# Fitting a minibinder to a cyclophilin TM1367-like domain

This site on a bacterial cyclophilin TM1367-like domain-containing protein poses a mixed chemical problem. Its strands carry tryptophan and tyrosine rings, while its loops are rich in proline, alanine and serine. A binder has to cover nonpolar surface without stranding the polar groups around it.

The target sequence: MGAPISVELGIIALSGKLNDTLAAKQLELQLPLDITMTRWGDEYYGTLLPPLGEISGEEREVLEVGEIAYWSPGDALCIFFGPTPASQGDEPRAASPVIPLGKVAGDWDALRSFGAKIGAHFSLRKGPVDLEA

The starting design, a helical minibinder of 92 residues: SEEERERELRGLREMLDELFKLRMKLAEVEEDVEASRVVREEMKVLIEELREELEEFLKEYPDSEKAKQILKIVETLREEVEEADAAEAAAQ

Here is the predicted structure of the unmutated complex.
């Protein structure tokens, strides 16, 4: 199934899994990575270098809190955690269709208090043995 | 026609994508004062062009929720750029 990951945004730790898409597997090959992300509502996004390239896949505009996605026109890695200026209500919504890559969870209220830019570290998380310790 | 409407809407979407690419570039060059000014000016030009296209589109298709959503996003970005200009001017 999809690879377990950790995402550290500033001092906020999130954990979850990538999905099984080709795009998510290509992101997995680049981990660990550090990326500077810019705020847009309850979304952080940043340029992924190298980009995932031209990846076809299912795209969505509406996401769930904690979803990680890829915006291919701008080669951006995105994480959604609440409404954006594109939202029509409380739903996370991208300005343009994105390819979902996975989902993470953590202290969303703490993350929402952070500002215009944040440093992010994406990494593979060790297997279930660590979860039992 | 519906085909013409969808083609025009796709063009508006593509202009919005270009605007977000400029916003990403602005974040990359934010510490370079001259580069930031150039990018903000490019954003202002594209914002005005997109607003004009959206206004024309909405005259023909006044019930287009997608175009209204794009216009809302564009106005948010216009305000952001104007605030950044004002903040830089006050710091100078």
């Amino acid at each position: 199934m999809g690879a377990p990951i950790s995402v550290e945004l500033g001092i906020i730790a999130l954990s979850g899994k990538l999905n099984d898409t080709l795009a998510a597997k290509q992101l997995e090959l680049q981990l660990p990575l550090d990326i500077t992300m810019t705020r847009w509502g309850d979304e952080y996004y940043g340029t992924l270098l190298p980009p995932l390239g031209e990846i076809s896949g299912e795209e969505r505009e509406v996401l769930e809190v904690g979803e990680i996605a890829y915006w291919s026109p701008g080669d951006a890695l995105c994480i959604f955690f609440g409404p954006t200026p594109a939202s029509q209500g409380d739903e996370p919504r991208a300005a343009s269709p994105v390819i979902p890559l996975g989902k993470v969870a953590g202290d969303w209220d703490a993350l929402r208090s952070f500002g215009a830019k944040i440093g992010a570290h994406f990494s593979l998380r060790k297997g279930p043995v660590d979860l039992e310790a | 026609s519906e085909e013409e409407r969808e083609r025009e809407l796709r063009g508006l979407r593509e202009m919005l994508d270009e605007l977000f690419k400029l916003r990403m570039k602005l974040a990359e060059v934010e510490e370079d004062v001259e580069a930031s000014r150039v990018v903000r000016e490019e954003m202002k030009v594209l914002i005005e062009e997109l607003r004009e296209e959206l206004e024309e589109f909405l005259k023909e298709y006044p019930d287009s929720e997608k175009a209204k959503q794009i216009l809302k996003i564009v106005e948010t970005l216009r305000e952001e750029v104007e605030e950044a200009d004002a903040a830089e001017a006050a710091a100078q």

All structures and binding effects here are computed, and none has been measured.

## The binder's first and third helices

The first mutant, K66Q/L77D, changes two helix 3 residues that have no consistent contact with the target. The pair renders the binder far less potent in the prediction. The binder changes position, with Gln66 making no lasting contact and Asp77 just grazing the target's Trp40. A carboxylate is probably a poor substitute for leucine beside an indole ring.

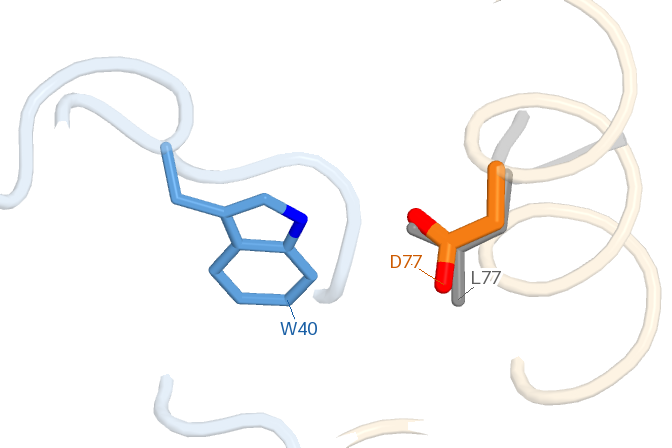
L77D near the target's Trp40, with the old side chain gray, the new one orange and target residues blue. Here and below, any dashes link polar atoms that lie close in one sampled model; a bond that most other predictions lack is treated as absent in the text.

Next comes K72Y/I73L, at two more helix 3 positions without a settled contact. Modelled binding drops sharply. The mutant cannot be placed reliably on the target, so contacts offer no explanation.

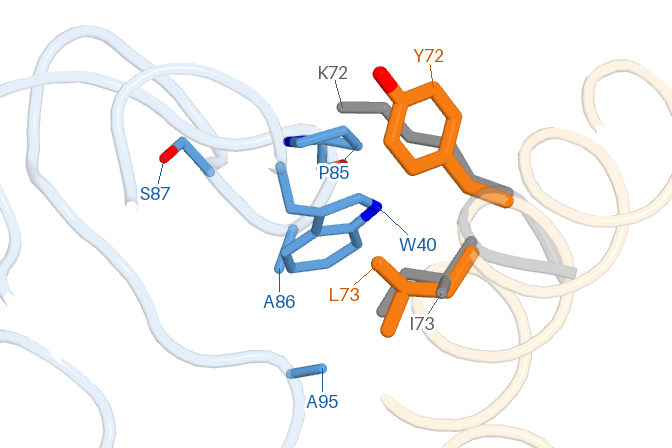
K72Y/I73L laid onto the earlier pose, with the target's Trp40, Pro85, Ala86, Ser87 and Ala95.

In helix 1, neither Arg13 nor Glu28 holds on to the target. When R13W/E28R is introduced, the predicted complex is about as tight as before. Trp13 lies against the target's Glu61 and Pro97, and Arg28 brushes its Thr47, but these contacts apparently add little, and the mutations are not kept.

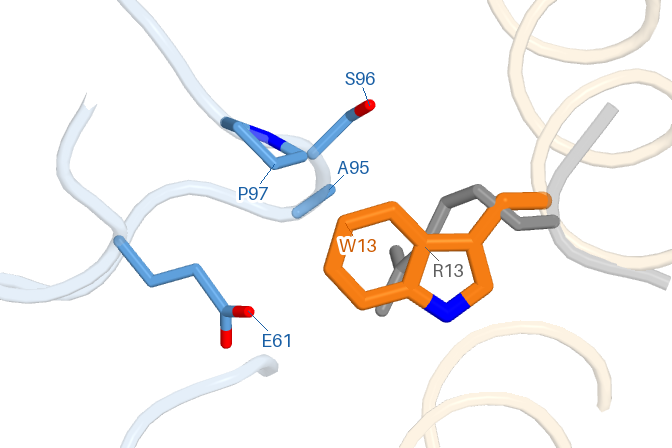
R13W with the target's Glu61, Ala95, Ser96 and Pro97.

F20M/K21H alters the middle of helix 1, where neither residue has a persistent partner. It leaves the binder much less potent by prediction. No dependable binding mode emerges, and the loss of a ring cannot be separated from the loss of a charge.

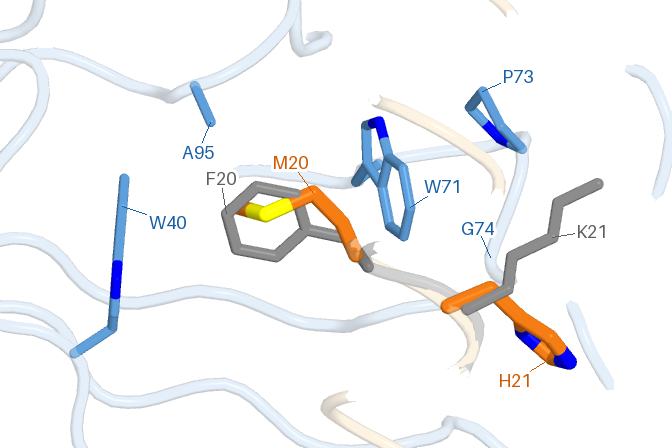
F20M/K21H laid onto the earlier pose, with the target's Trp40, Trp71, Pro73, Gly74 and Ala95.

F20L/I73E replaces a hydrophobic residue on each of the two helices, neither stably engaged. Computed binding falls steeply. The mutant's placement is uncertain, though exchanging isoleucine for a charged side chain may be costly.

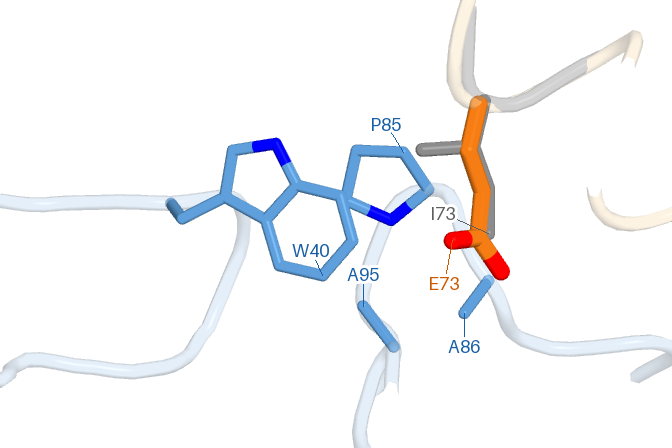
I73E laid onto the earlier pose, with the target's Trp40, Pro85, Ala86 and Ala95.

Met24 and Lys72 also lack regular contacts. With M24V/K72A, the modelled complex is far weaker. There is no trustworthy arrangement to inspect, although both side chains lose reach and valine is a poorer helix former than methionine.

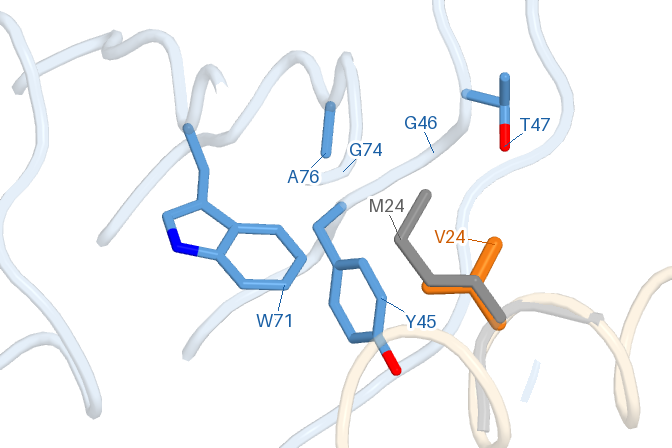
M24V laid onto the earlier pose, with the target's Tyr45, Gly46, Thr47, Trp71, Gly74 and Ala76.

R13M/A27G changes two helix 1 residues with no firm hold on the target. It renders the binder more potent in the prediction, and this mutant replaces the start as the best design so far. The binder repositions, with Met13 against the target's Ser96 and the Gly27 backbone hydrogen bonding to its Lys117. Losing a methyl group may let the helix end approach more closely, but either mutation could be responsible.

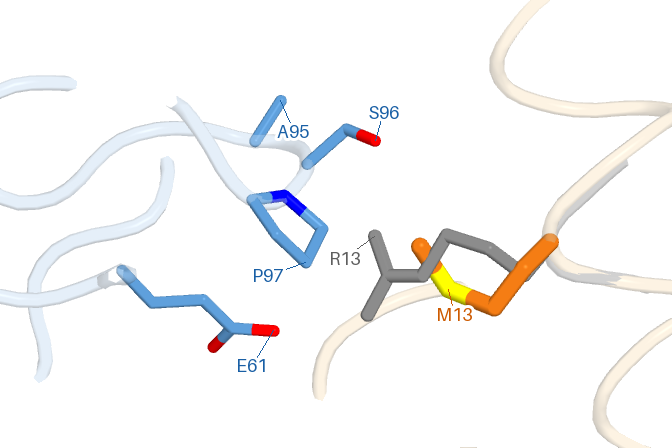
R13M with the target's Glu61, Ala95, Ser96 and Pro97.

## Around the target's Trp40, Tyr45 and Trp71

In this design, the binder's Ile73 rests on the target's Trp40, Ala86 and Ala95, while Leu77 skims Trp40. With I73A/L77M, predicted binding drops heavily. The complex is no longer well defined, plausibly because alanine is too small to bridge the ring and the two loops.

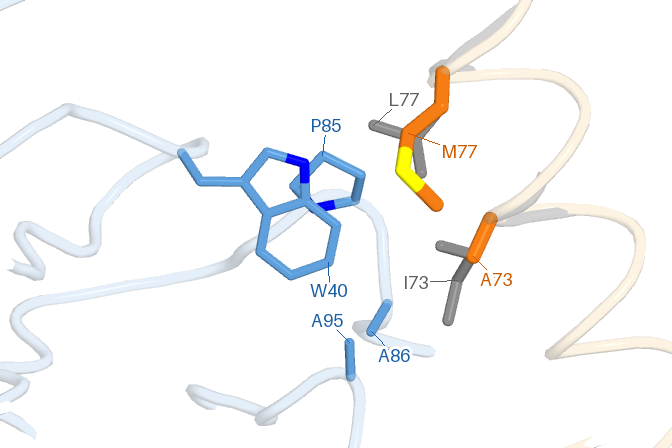
I73A/L77M laid onto the earlier pose, with the target's Trp40, Pro85, Ala86 and Ala95.

The binder's Leu16 lightly touches the target's Ala95, and Glu30, in the loop after helix 1, forms a salt bridge with the target's Lys117. When L16F/E30Q is introduced, the computed complex is much weaker. No reliable geometry remains. Glutamine cannot preserve the ion pair, and phenylalanine may crowd its neighbors.

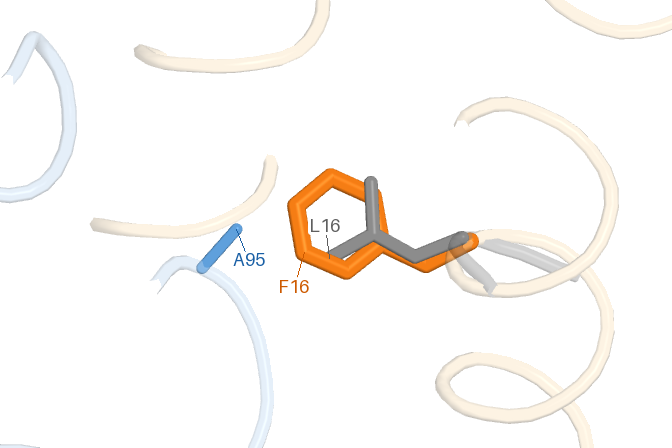
L16F laid onto the earlier pose, with the target's Ala95.

K21F/R23W replaces two basic residues. The binder's Lys21 lies along the target's Trp71, Pro73 and Gly74 and hydrogen bonds to the Pro73 backbone. Arg23 leans on the target's Trp40 and hydrogen bonds to its Tyr45 and Arg39 backbone. The pair makes the binder far less potent by prediction. Its position becomes uncertain, perhaps because bulky rings cannot reproduce those polar contacts.

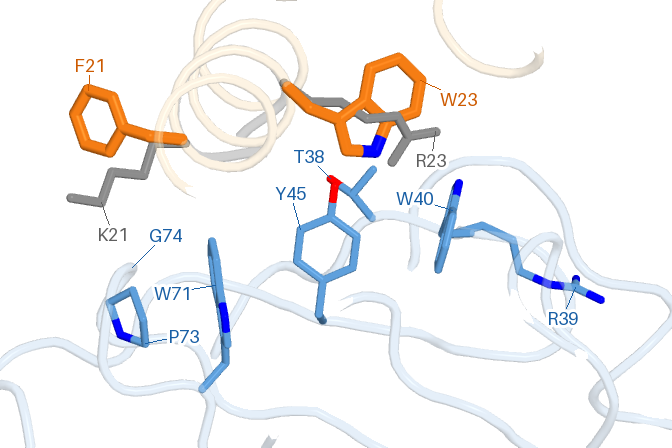
K21F/R23W laid onto the earlier pose, with the target's Thr38, Arg39, Trp40, Tyr45, Trp71, Pro73 and Gly74.

D17Y/R23H changes that same arginine along with Asp17, which touches the target's Trp71 and Pro73 and hydrogen bonds to its Ser96. Modelled binding rises, and this becomes the best design so far. Tyr17 covers the same three residues without the hydrogen bond. His23 gives up the Arg39 bond but keeps the one to Tyr45, nestling against the target's Thr38, Trp40 and Tyr45. A compact polar ring may suit this aromatic corner.

Elsewhere, the binder's Phe20 gains the target's Tyr45, and Lys66 bonds to the target's Ala95 backbone. Met13 loses its contact with Ser96, and Lys21 stops lying against Trp71 and Pro73.

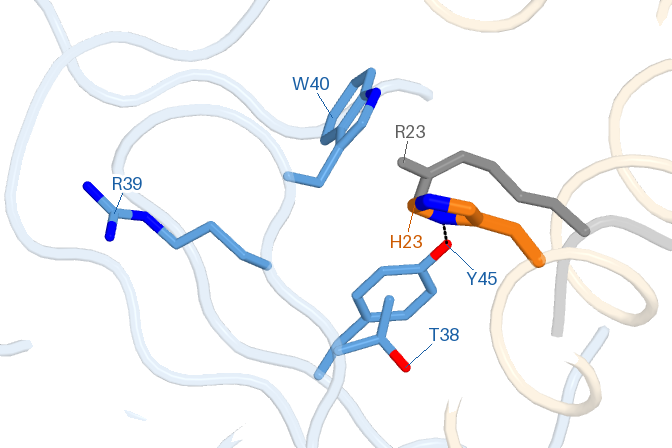
R23H with the target's Thr38, Arg39, Trp40 and Tyr45.

The binder's Phe20 now sits among the target's Trp40, Tyr45, Trp71 and Ala95, whereas Glu82 has no lasting contact. When F20M/E82R is introduced, the predicted complex is essentially no different, and neither mutation is kept. Met20 reaches the same four residues, and Arg82 stays unengaged. The backbones of Met20 and Met24 bond to the target's Tyr45 and Thr38, respectively, while the Lys66 bond is lost. Methionine seems able to fill this hollow, so the earlier F20M/K21H loss may reflect His21 or the different background.

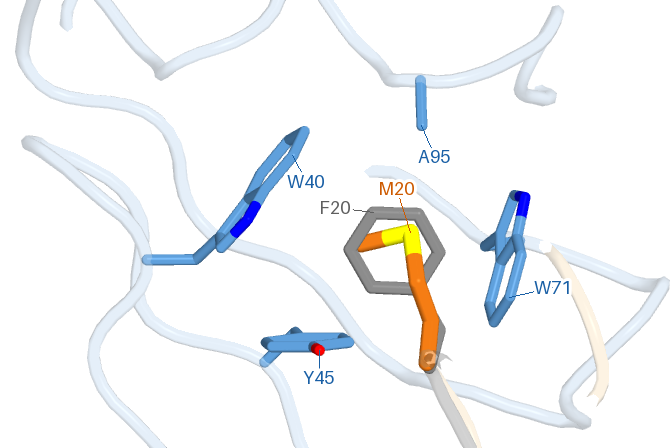
F20M with the target's Trp40, Tyr45, Trp71 and Ala95.

Y17D/L54A removes the tyrosine from the target's Trp71, Pro73 and Ser96 and trims a helix 2 leucine that makes no regular target contact. It renders the binder neither more nor less potent in the prediction, and is not carried forward. Asp17 recovers its Ser96 hydrogen bond, and Met13 and Lys21 regain the target's Ser96 and Trp71. His23 loses Thr38, and the Lys66 bond goes. Unless L54A is compensating, tyrosine is dispensable, which points to His23 as the likelier source of the D17Y/R23H gain.

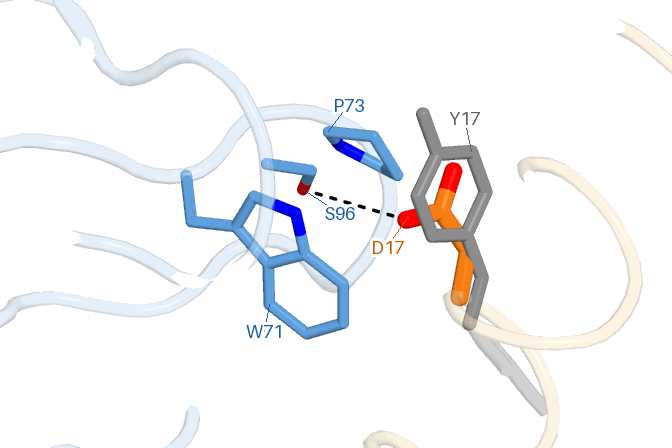
Y17D with the target's Trp71, Pro73 and Ser96.

## Where helix 3 meets the target's loops

I73L/L77H changes the isoleucine that spans the target's Trp40, Ala86 and Ala95, and the leucine at the edge of Trp40. Computed binding drops sharply. The mutant finds no convincing placement. Leucine matches isoleucine in size, so its different branching may matter, or the polar His77 may be the cause.

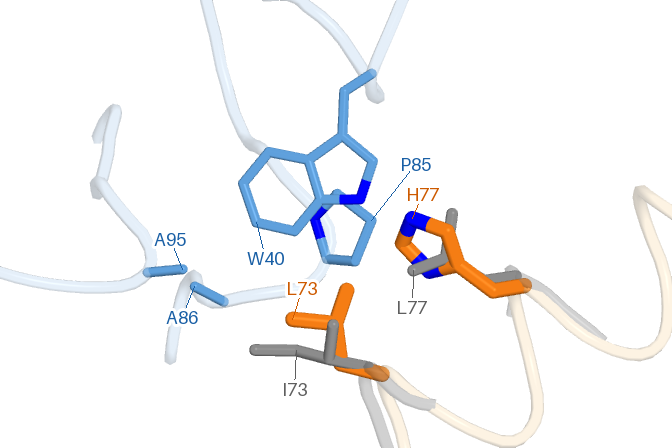
I73L/L77H laid onto the earlier pose, with the target's Trp40, Pro85, Ala86 and Ala95.

K21F/I73V shortens the same isoleucine and replaces Lys21, which now rests only on the target's Gly74. The modelled complex is far weaker. Val73 keeps all three partners, but Phe21 finds none. The binder's Tyr17, His23 and Met24 lose the target's Ser96, Thr38 and Ala76, respectively, suggesting that helix 1 is less well seated.

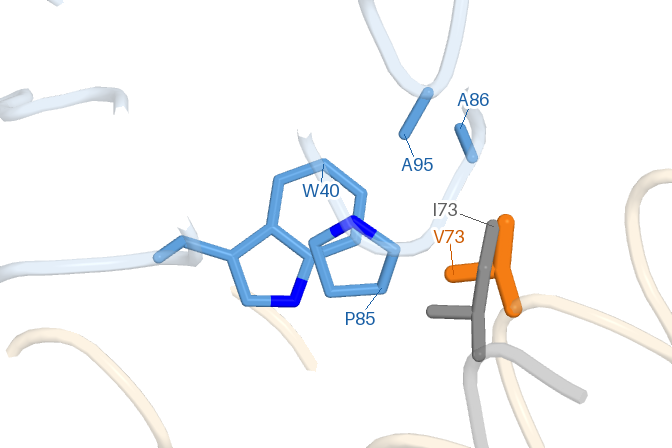
I73V with the target's Trp40, Pro85, Ala86 and Ala95.

Y17D/I73V pairs that shortening with removal of the tyrosine beside the target's Trp71, Pro73 and Ser96. It renders the binder much less potent by prediction. Asp17 again bonds to Ser96, and Met13, Lys21 and Met24 pick up contacts. However, Val73 misses the target's Ala95, Phe20 loses Tyr45, His23 loses Thr38, and the Lys66 bond disappears. Since Y17D is tolerated alongside L54A, valine is the likelier cause, perhaps because it leaves the space beside Trp40 underfilled.

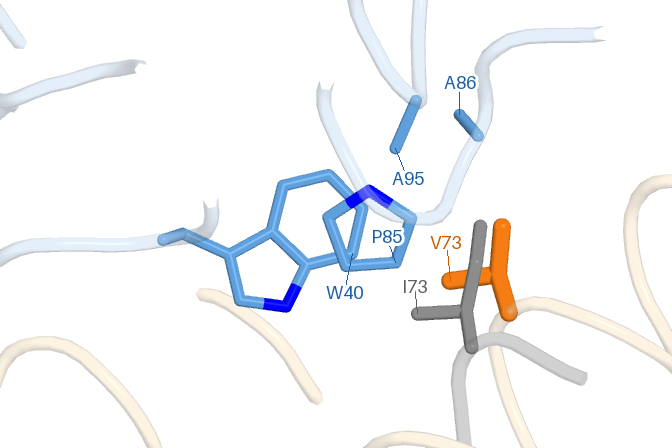
I73V from the Y17D/I73V mutant, with the target's Trp40, Pro85, Ala86 and Ala95.

## The interface as a whole

The best design overall carries R13M/D17Y/R23H/A27G. It is predicted to bind far better than the start, through a confidently modelled interface.

Its sequence: SEEERERELRGLMEMLYELFKLHMKLGEVEEDVEASRVVREEMKVLIEELREELEEFLKEYPDSEKAKQILKIVETLREEVEEADAAEAAAQ

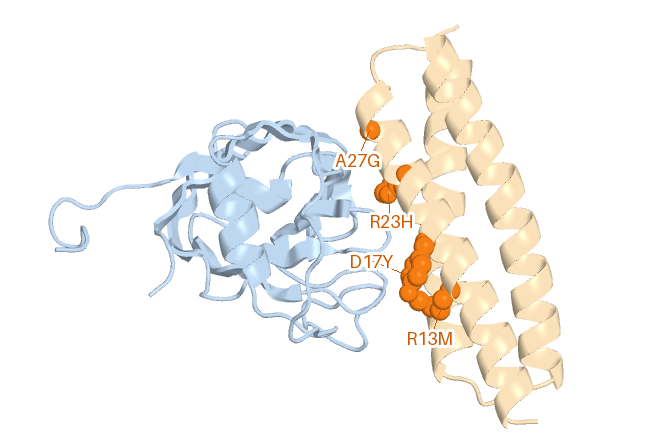
The final complex, with the target pale blue, the binder pale orange and side chains that differ from the start as orange spheres.

The predictions favor a hydrophobic center over the target's Trp40, Tyr45 and Trp71. On the binder, that means phenylalanine or methionine at 20, with Met24 extending toward the target's Gly46, Gly74 and Ala76, and isoleucine at 73. Every mutant that changes Ile73 fares far worse, although each carries a second mutation. Position 23 appears to suit histidine, which both packs and hydrogen bonds, while 17 accepts tyrosine or aspartate. Met13 and Gly27 are favored as a pair.

Polar contacts surround this center. The binder's Glu28 bonds to the target's Thr47, Glu30 lies against Lys117, and Lys66 pairs with Glu61 and the Ala95 backbone. Along helix 3, Gln69 and Lys72 bond to the backbones of the target's Ala86 and Ser87, and Thr76 rests on its Pro85.

With the caution that all were tested in pairs, the predictions argue against replacing Lys21, Ile73 or Leu77, shortening Met24 or Lys72, neutralizing Glu30, and placing bulky rings at 16 or 23.